# Nanobody variants at a loop proline of tRNA pseudouridine synthase C

A proline in a loop of the target, tRNA pseudouridine synthase C, marked the site examined here, just beyond the end of a strand and near two helical segments. All structures and binding outcomes below were computed by prediction, not measured.

Target sequence: MLEILYQDEWLVAVNKPSGWLVHRSWLDRDEKVVVMQTVRDQIGQHVFTAHRLDRPTSGVLLMGLSSEAGRLLAQQFEQHQIQKRYHAIVRGWLMEEAVLDYPLVEELDKIADKFAREDKGPQPAVTHYRGLATVEMPVATGRYPTTRYGLVELEPKTGRKHQLRRHLAHLRHPIIGDSKHGDLRQNRSGAEHFGLQRLMLHASQLSLTHPFTGEPLTIHAGLDDTWMQALSQFGWRGLLPENERVEFSAPSGQDGEISS

Starting nanobody: QVQLQESGGGLVQAGGSLRLSCTTSGRINENYMISWFRQAPGEEREFVGAILLFSDKAYYADSVKGRFTISRDNAKNTFYLQMNSLKTEDTAVYYCAAKNRVIIPGQPETYYYWGQGTQVTVSS

In silico complex, binder last:
Amino acid sequence: MLEILYQDEWLVAVNKPSGWLVHRSWLDRDEKVVVMQTVRDQIGQHVFTAHRLDRPTSGVLLMGLSSEAGRLLAQQFEQHQIQKRYHAIVRGWLMEEAVLDYPLVEELDKIADKFAREDKGPQPAVTHYRGLATVEMPVATGRYPTTRYGLVELEPKTGRKHQLRRHLAHLRHPIIGDSKHGDLRQNRSGAEHFGLQRLMLHASQLSLTHPFTGEPLTIHAGLDDTWMQALSQFGWRGLLPENERVEFSAPSGQDGEISS
Amino acid sequence: QVQLQESGGGLVQAGGSLRLSCTTSGRINENYMISWFRQAPGEEREFVGAILLFSDKAYYADSVKGRFTISRDNAKNTFYLQMNSLKTEDTAVYYCAAKNRVIIPGQPETYYYWGQGTQVTVSS
């Protein structure tokens, strides 16, 4: 059952869990954990795609409740009219605020696509990023005597395939848990020592002009248990106030609810 | 800001045990770790192990794993290094140190706060 972040007459947004497909393709036709199908069954009506998140990425997924709503949202995404904010945990200390303007070459991941557009060059890709905090842990990783992570805020201004994952890898700060663009040794260490069992990339917020009412709309997605444990153990609580869950909402026998 | 004082050093025979204490004062929060280092004459300071105040989870250098244990006494702000199966190679001055593991932009960089050290001598 998916968390509904926003719903009105025209739109629905959910908090996509890491590891869920947005919709099934021919290559994924046997997948049972699909957001579009689950939302349809949950709210009792068809939903229409407007954008996608990578399978291992979590966070805000916005859909239309009609074909027209889906089309209008898709146009806003294509025209870069929707502000997107992500958070990531990366290898090493990334403390700066900067713009990475680095074109990306599309990867051909279908057999039929191997023979199409082979001469397609790099496509514009722009990501704004800001380091929020770092941590040093007393765990050796590879040749380094300690483990260094950074918490980074990301605002992609374009929507290329795996853009944030590829841009952070290009900066030599790959996202922890990224099996394709990351550092496998760091990923194993993060999983073993710190419980980082997923891609540490979360789509935290979308901001748009509602395509039907014209009013500003901002949608936040809360962090899962893996993320909340990371914020706690790395001393980063309070840095993502729009996305952090209230501590009391987690199961605990230590709170004073019993007596008061 | 943080002050540390080691105690419990001394002379012990190889194969024996010794427990060092590190008493802390000043502002320490869950973002800190308490580390043990050692330095033999003419050698560089060597990491021995650390304990995270967040979780009380401890980490050890390979040279001491299975022989040394770090623990905490919450009531007294005291940290212990229990050293078992001691070897002559463990002879050194032992230091406890404290460091804030977290850096946030616009805040000063963190440094280790060091104790003055306590001598451990392991005789054969």

Residues were numbered sequentially along each chain, not by an antibody scheme. Initially, the binder's CDR1 and CDR2 loops gathered around the target's proline, Pro138, while CDR3 ran alongside the strand bearing target Thr134 and Glu136. Each candidate carried one mutation of the template, meaning the best design up to that point.

## CDR1 and CDR2 around the proline

A50G removed the methyl group of binder Ala50, in CDR2, which rested against target Pro138. Owing to this mutation, the predicted complex weakened greatly, and the template was retained. The candidate could not be placed reliably on the target. Glycine may have left a gap beside the proline or made the binder's backbone too flexible.

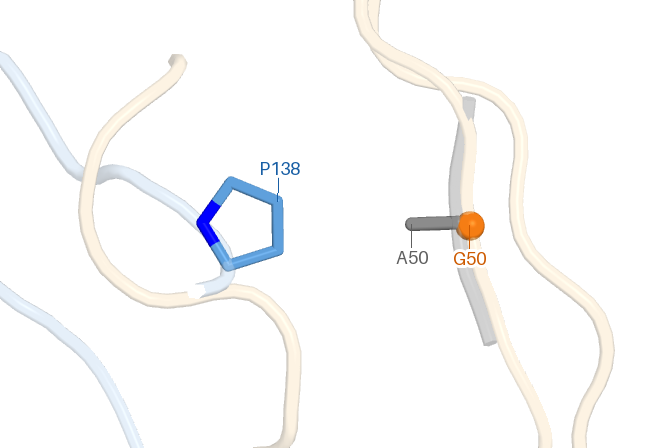
A50G laid onto the template's pose beside target Pro138, with the old side chain gray, the new one orange and target residues blue. Each close-up shows one of several predicted models, with close polar atoms joined by dashes; only those that persist from model to model count as bonds in the text.

S55N exchanged a hydroxyl for an amide at binder Ser55, a CDR2 residue with no persistent target contact. Relative to the template, it strengthened the predicted association and was carried forward. Asn55 formed no lasting contact either, so the contacts did not explain the gain.

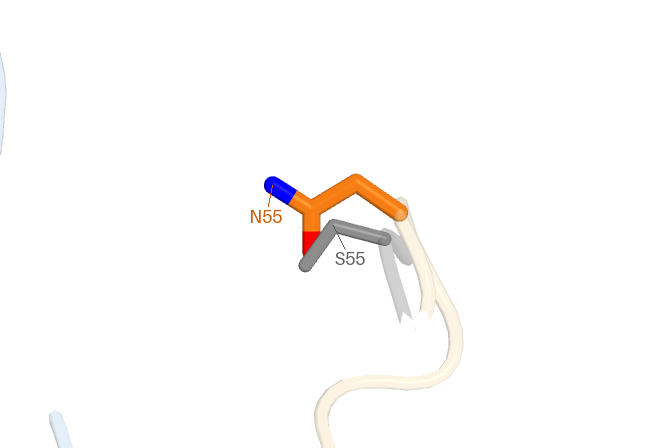
S55N, with no target residue near enough to be drawn.

N31K placed a long, positive side chain in CDR1, where binder Asn31 grazed target Gly235. Taken alone, this candidate was predicted to bind far less tightly than the template and was set aside. Lys31 still only brushed Gly235, but the binder shifted on the target, possibly because lysine altered the loop's shape.

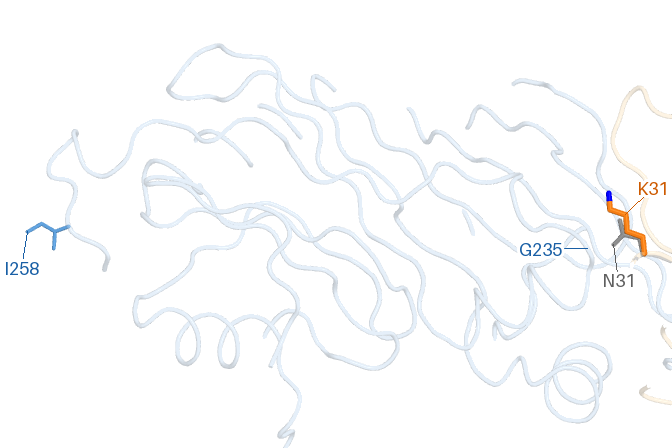
N31K near target Gly235 and Ile258.

A50V enlarged binder Ala50 at its contact with target Pro138. The candidate showed a loss of predicted affinity and was not kept. Val50 still met the proline, but the binder moved and its Met33 lost contact with that ring. Together with the glycine result, this suggested a space sized for a methyl group.

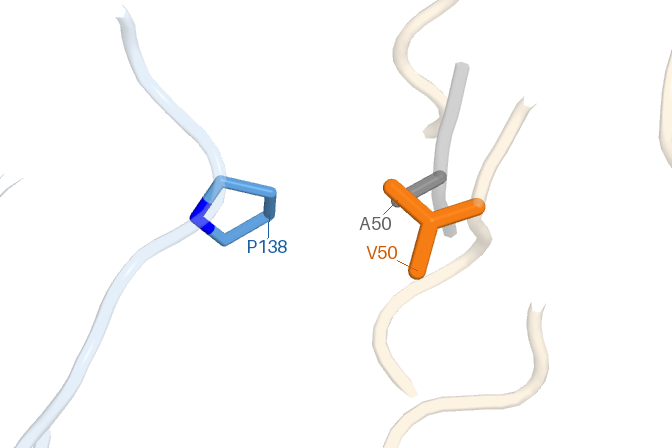
A50V beside target Pro138.

## The target strand and adjoining loop

R101D reversed the charge of binder Arg101 in CDR3. The arginine lay against target Met137, paired backbone to backbone with Glu136 and hydrogen-bonded to the backbone of Gln233. When aspartate was put into the binder, predicted affinity fell sharply, and Arg101 stayed. No reliable binding arrangement emerged. A short, negative side chain probably could not span the same distance and may have been repelled by Glu136.

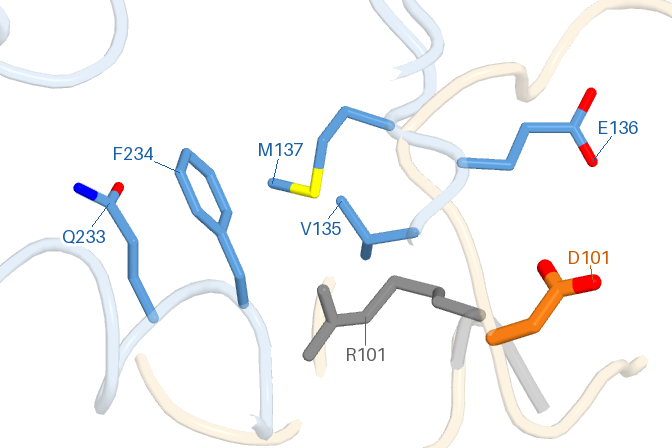
R101D laid onto the template's pose, with target Val135, Glu136, Met137, Gln233 and Phe234.

Y59F removed the hydroxyl from binder Tyr59, a CDR2 residue leaning on target Pro138 and Val139. Predicted affinity seemed about the same as that of the template, which was retained. Phe59 preserved these contacts, while the binder shifted and its Lys57 gained a salt bridge to target Glu257. The hydroxyl appeared dispensable.

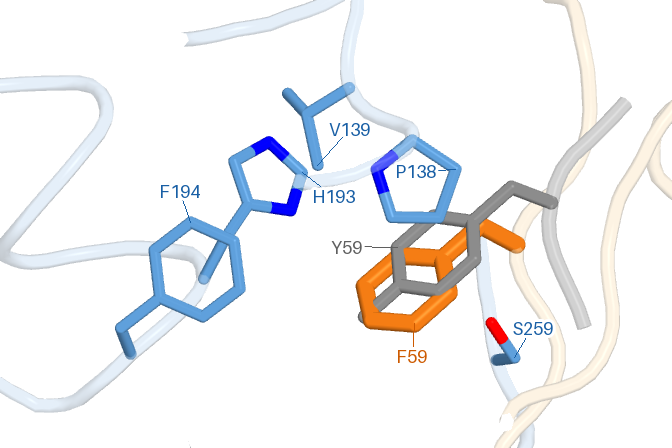
Y59F with target Pro138, Val139, His193 and Phe194.

I103V shortened binder Ile103 in CDR3, which packed against target Trp93 and Met95 and shared a backbone hydrogen bond with Thr134. With this mutation, the modelled complex stayed about as stable as before, and the template stood. Val103 kept the hydrogen bond but lost the packing, suggesting that isoleucine's hydrophobic contacts contributed little.

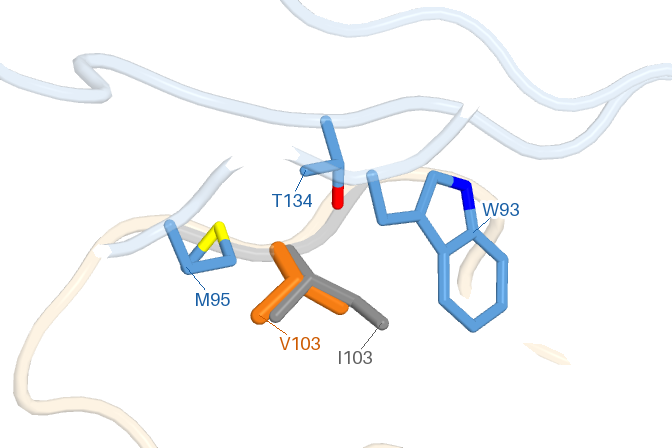
I103V with target Trp93, Met95 and Thr134.

I103R replaced the same isoleucine, beside target Trp93, Met95 and Thr134, with a long, charged residue. Relative to the template, it greatly strengthened the predicted association, and this candidate became the template. Arg103 retained the backbone bond and the packing on Met95, but not on Trp93. No new contact accounted for the gain, although arginine might have suited a partly exposed position, with its stem on the target and its charge in water.

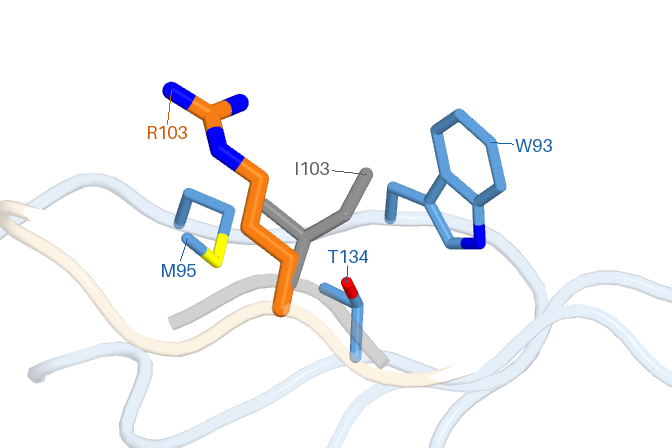
I103R with target Trp93, Met95 and Thr134.

P105R replaced binder Pro105, a CDR3 residue seated on target Met95 and Leu132. Taken alone, the candidate was expected to bind about as tightly as the template and was not adopted. Arg105 hydrogen-bonded to the backbones of target Met95 and Gly131, packed against Arg130 and Leu132, and paired its own backbone with that of Leu132. Binder Ile104 also reached target Leu239. Repulsion from the nearby Arg130, or the loss of proline's rigidity, may have offset these additions.

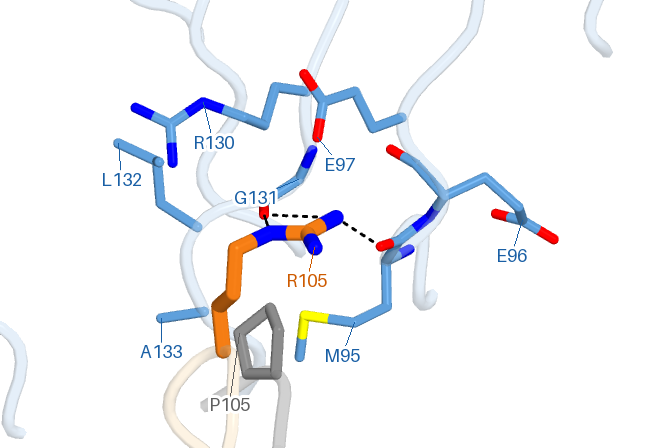
P105R with target Met95, Arg130, Gly131 and Leu132.

R101Y introduced an aromatic ring where binder Arg101 linked target Glu136 and Met137 with Gln233. The result was a large loss of predicted affinity, so arginine was kept. Tyr101 preserved those contacts and added packing on target Val135 and Phe234. Binder Lys57 reached the backbone of target His193, and binder Tyr59 met target Met137 and Phe194, while binder Phe54 left target Gln233. The richer contacts did not explain the loss. Since aspartate also fared badly, arginine's positive charge near Glu136 may have mattered.

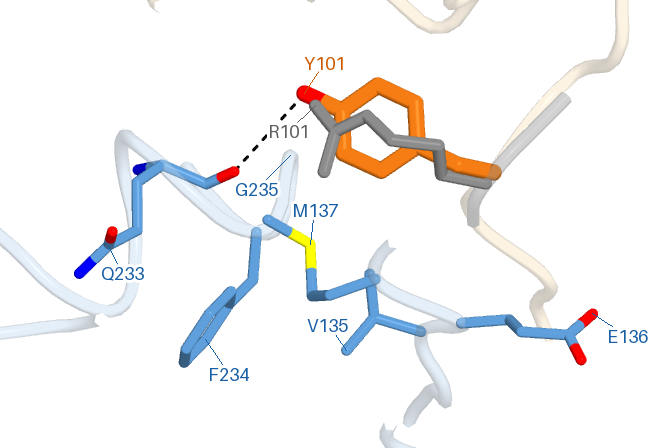
R101Y with target Val135, Glu136, Met137, Gln233 and Phe234.

## The target helices and neighbouring loops

F54I put a smaller, branched side chain in place of binder Phe54, whose ring lay on the helical target residues Ser232 and Gln233. When it was introduced, predicted affinity rose, and the candidate became the template. Ile54 only skimmed those residues and target Gly235, and binder Val102 loosened from Gly235. However, binder Leu52 gained packing on target Met137, binder Tyr59 settled on target Phe194, and binder Lys57 hydrogen-bonded to the backbone of target His193. Less bulk may have let the rest of CDR2 sit closer.

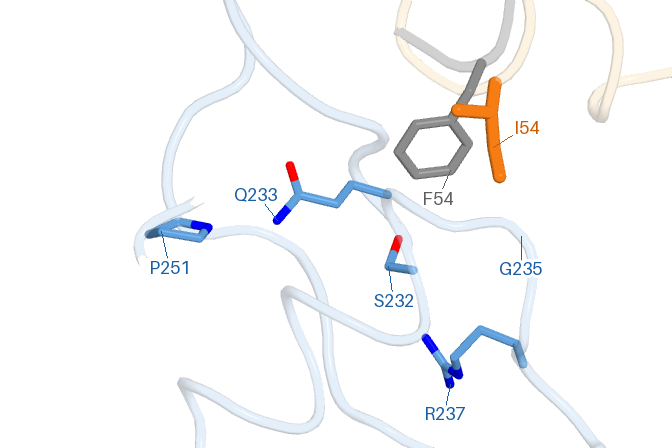
F54I with target Ser232, Gln233 and Gly235.

Y59D substituted a carboxylate for the ring of binder Tyr59, which now covered target Pro138, Val139 and Phe194. Compared with the template, the candidate's predicted affinity appeared lower, and it was dropped. Asp59 held only Val139, the binder shifted, and its Leu52 parted from target Met137. A small, charged group was probably a poor match for this nonpolar patch.

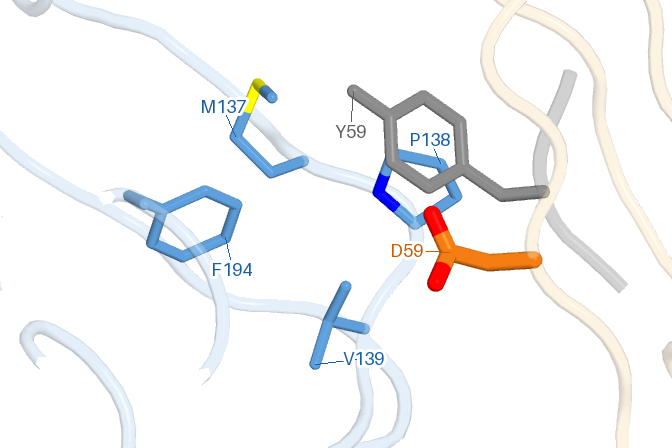
Y59D with target Met137, Pro138, Val139 and Phe194.

V102Q gave CDR3 a longer, polar residue in place of binder Val102, which lightly touched target Thr134, Val135, Phe234, Gly235 and Trp236. Owing to the mutation, the modelled complex weakened, and valine was retained. Gln102 hydrogen-bonded to the backbone of Gly235 and packed against Trp236. These contacts perhaps failed to repay the cost of immobilizing an amide and removing it from water.

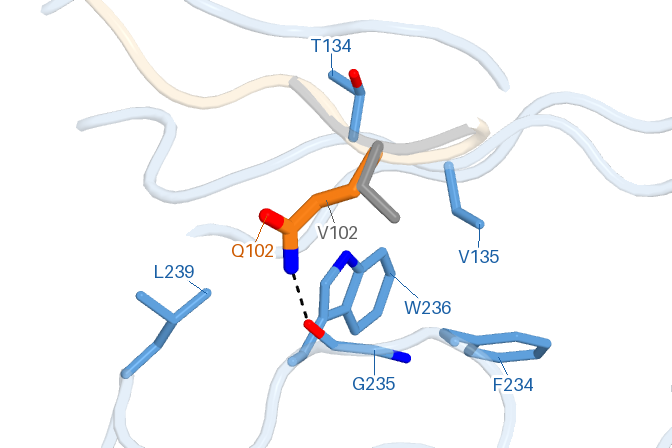
V102Q with target Thr134, Val135, Phe234, Gly235 and Trp236.

Y59F was then tested on the updated template, where binder Tyr59 contacted target Phe194 as well as Pro138 and Val139. Relative to that template, it left the predicted association essentially unaltered and was not carried forward. Phe59 maintained these contacts, although binder Leu52 lost its packing on target Met137. Again, the ring seemed to matter more than the hydroxyl.

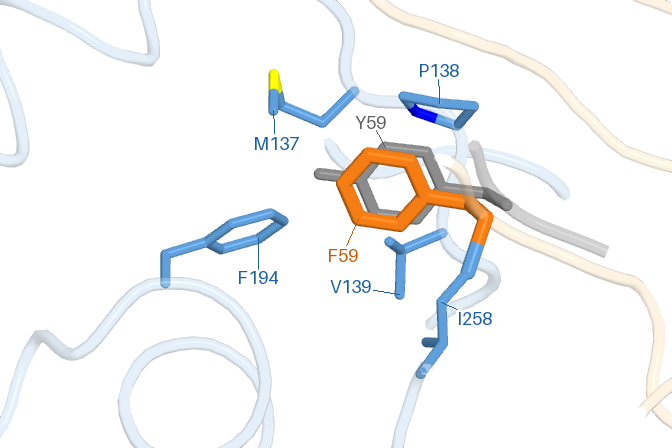
Y59F with target Met137, Pro138, Val139 and Phe194.

## The interface as a whole

The best design was F54I/S55N/I103R, which was predicted to bind far better than the starting nanobody and had a confidently modelled interface.

Final sequence: QVQLQESGGGLVQAGGSLRLSCTTSGRINENYMISWFRQAPGEEREFVGAILLINDKAYYADSVKGRFTISRDNAKNTFYLQMNSLKTEDTAVYYCAAKNRVRIPGQPETYYYWGQGTQVTVSS

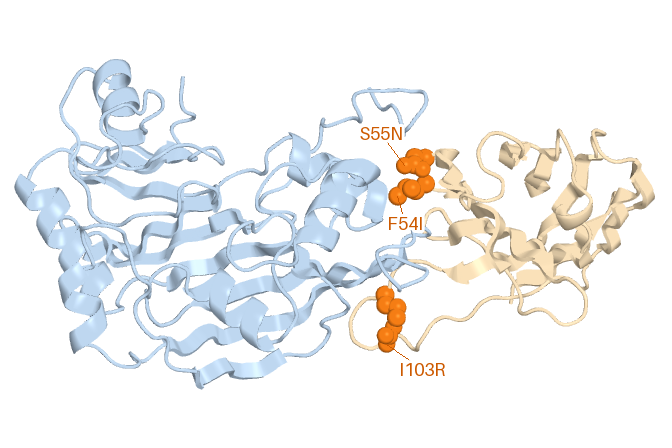
The final complex, with the target pale blue, the binder pale orange and side chains that differ from the start as orange spheres.

The predictions favored a close nonpolar enclosure of target Pro138, formed by binder Met33, Phe47, Ala50, Leu52 and Tyr59. Alanine suited position 50 better than glycine or valine, and position 59 accepted tyrosine or phenylalanine but suffered with aspartate. Nearby in the binder, isoleucine was preferred to phenylalanine at 54, asparagine to serine at 55, and asparagine to lysine at 31, although the preferred residues made little or no target contact.

Along the strand, the favored binder paired the backbones of its Arg101 and Arg103 with target Glu136 and Thr134, supported by a salt bridge from its Lys99 to Glu136. Arginine was the best residue tried at both 101 and 103, and aspartate at 101 was strongly disfavored. Extra contacts alone were a poor guide: the predictions gave no advantage to arginine over proline at binder position 105, and favored avoiding tyrosine at 101 and glutamine at 102.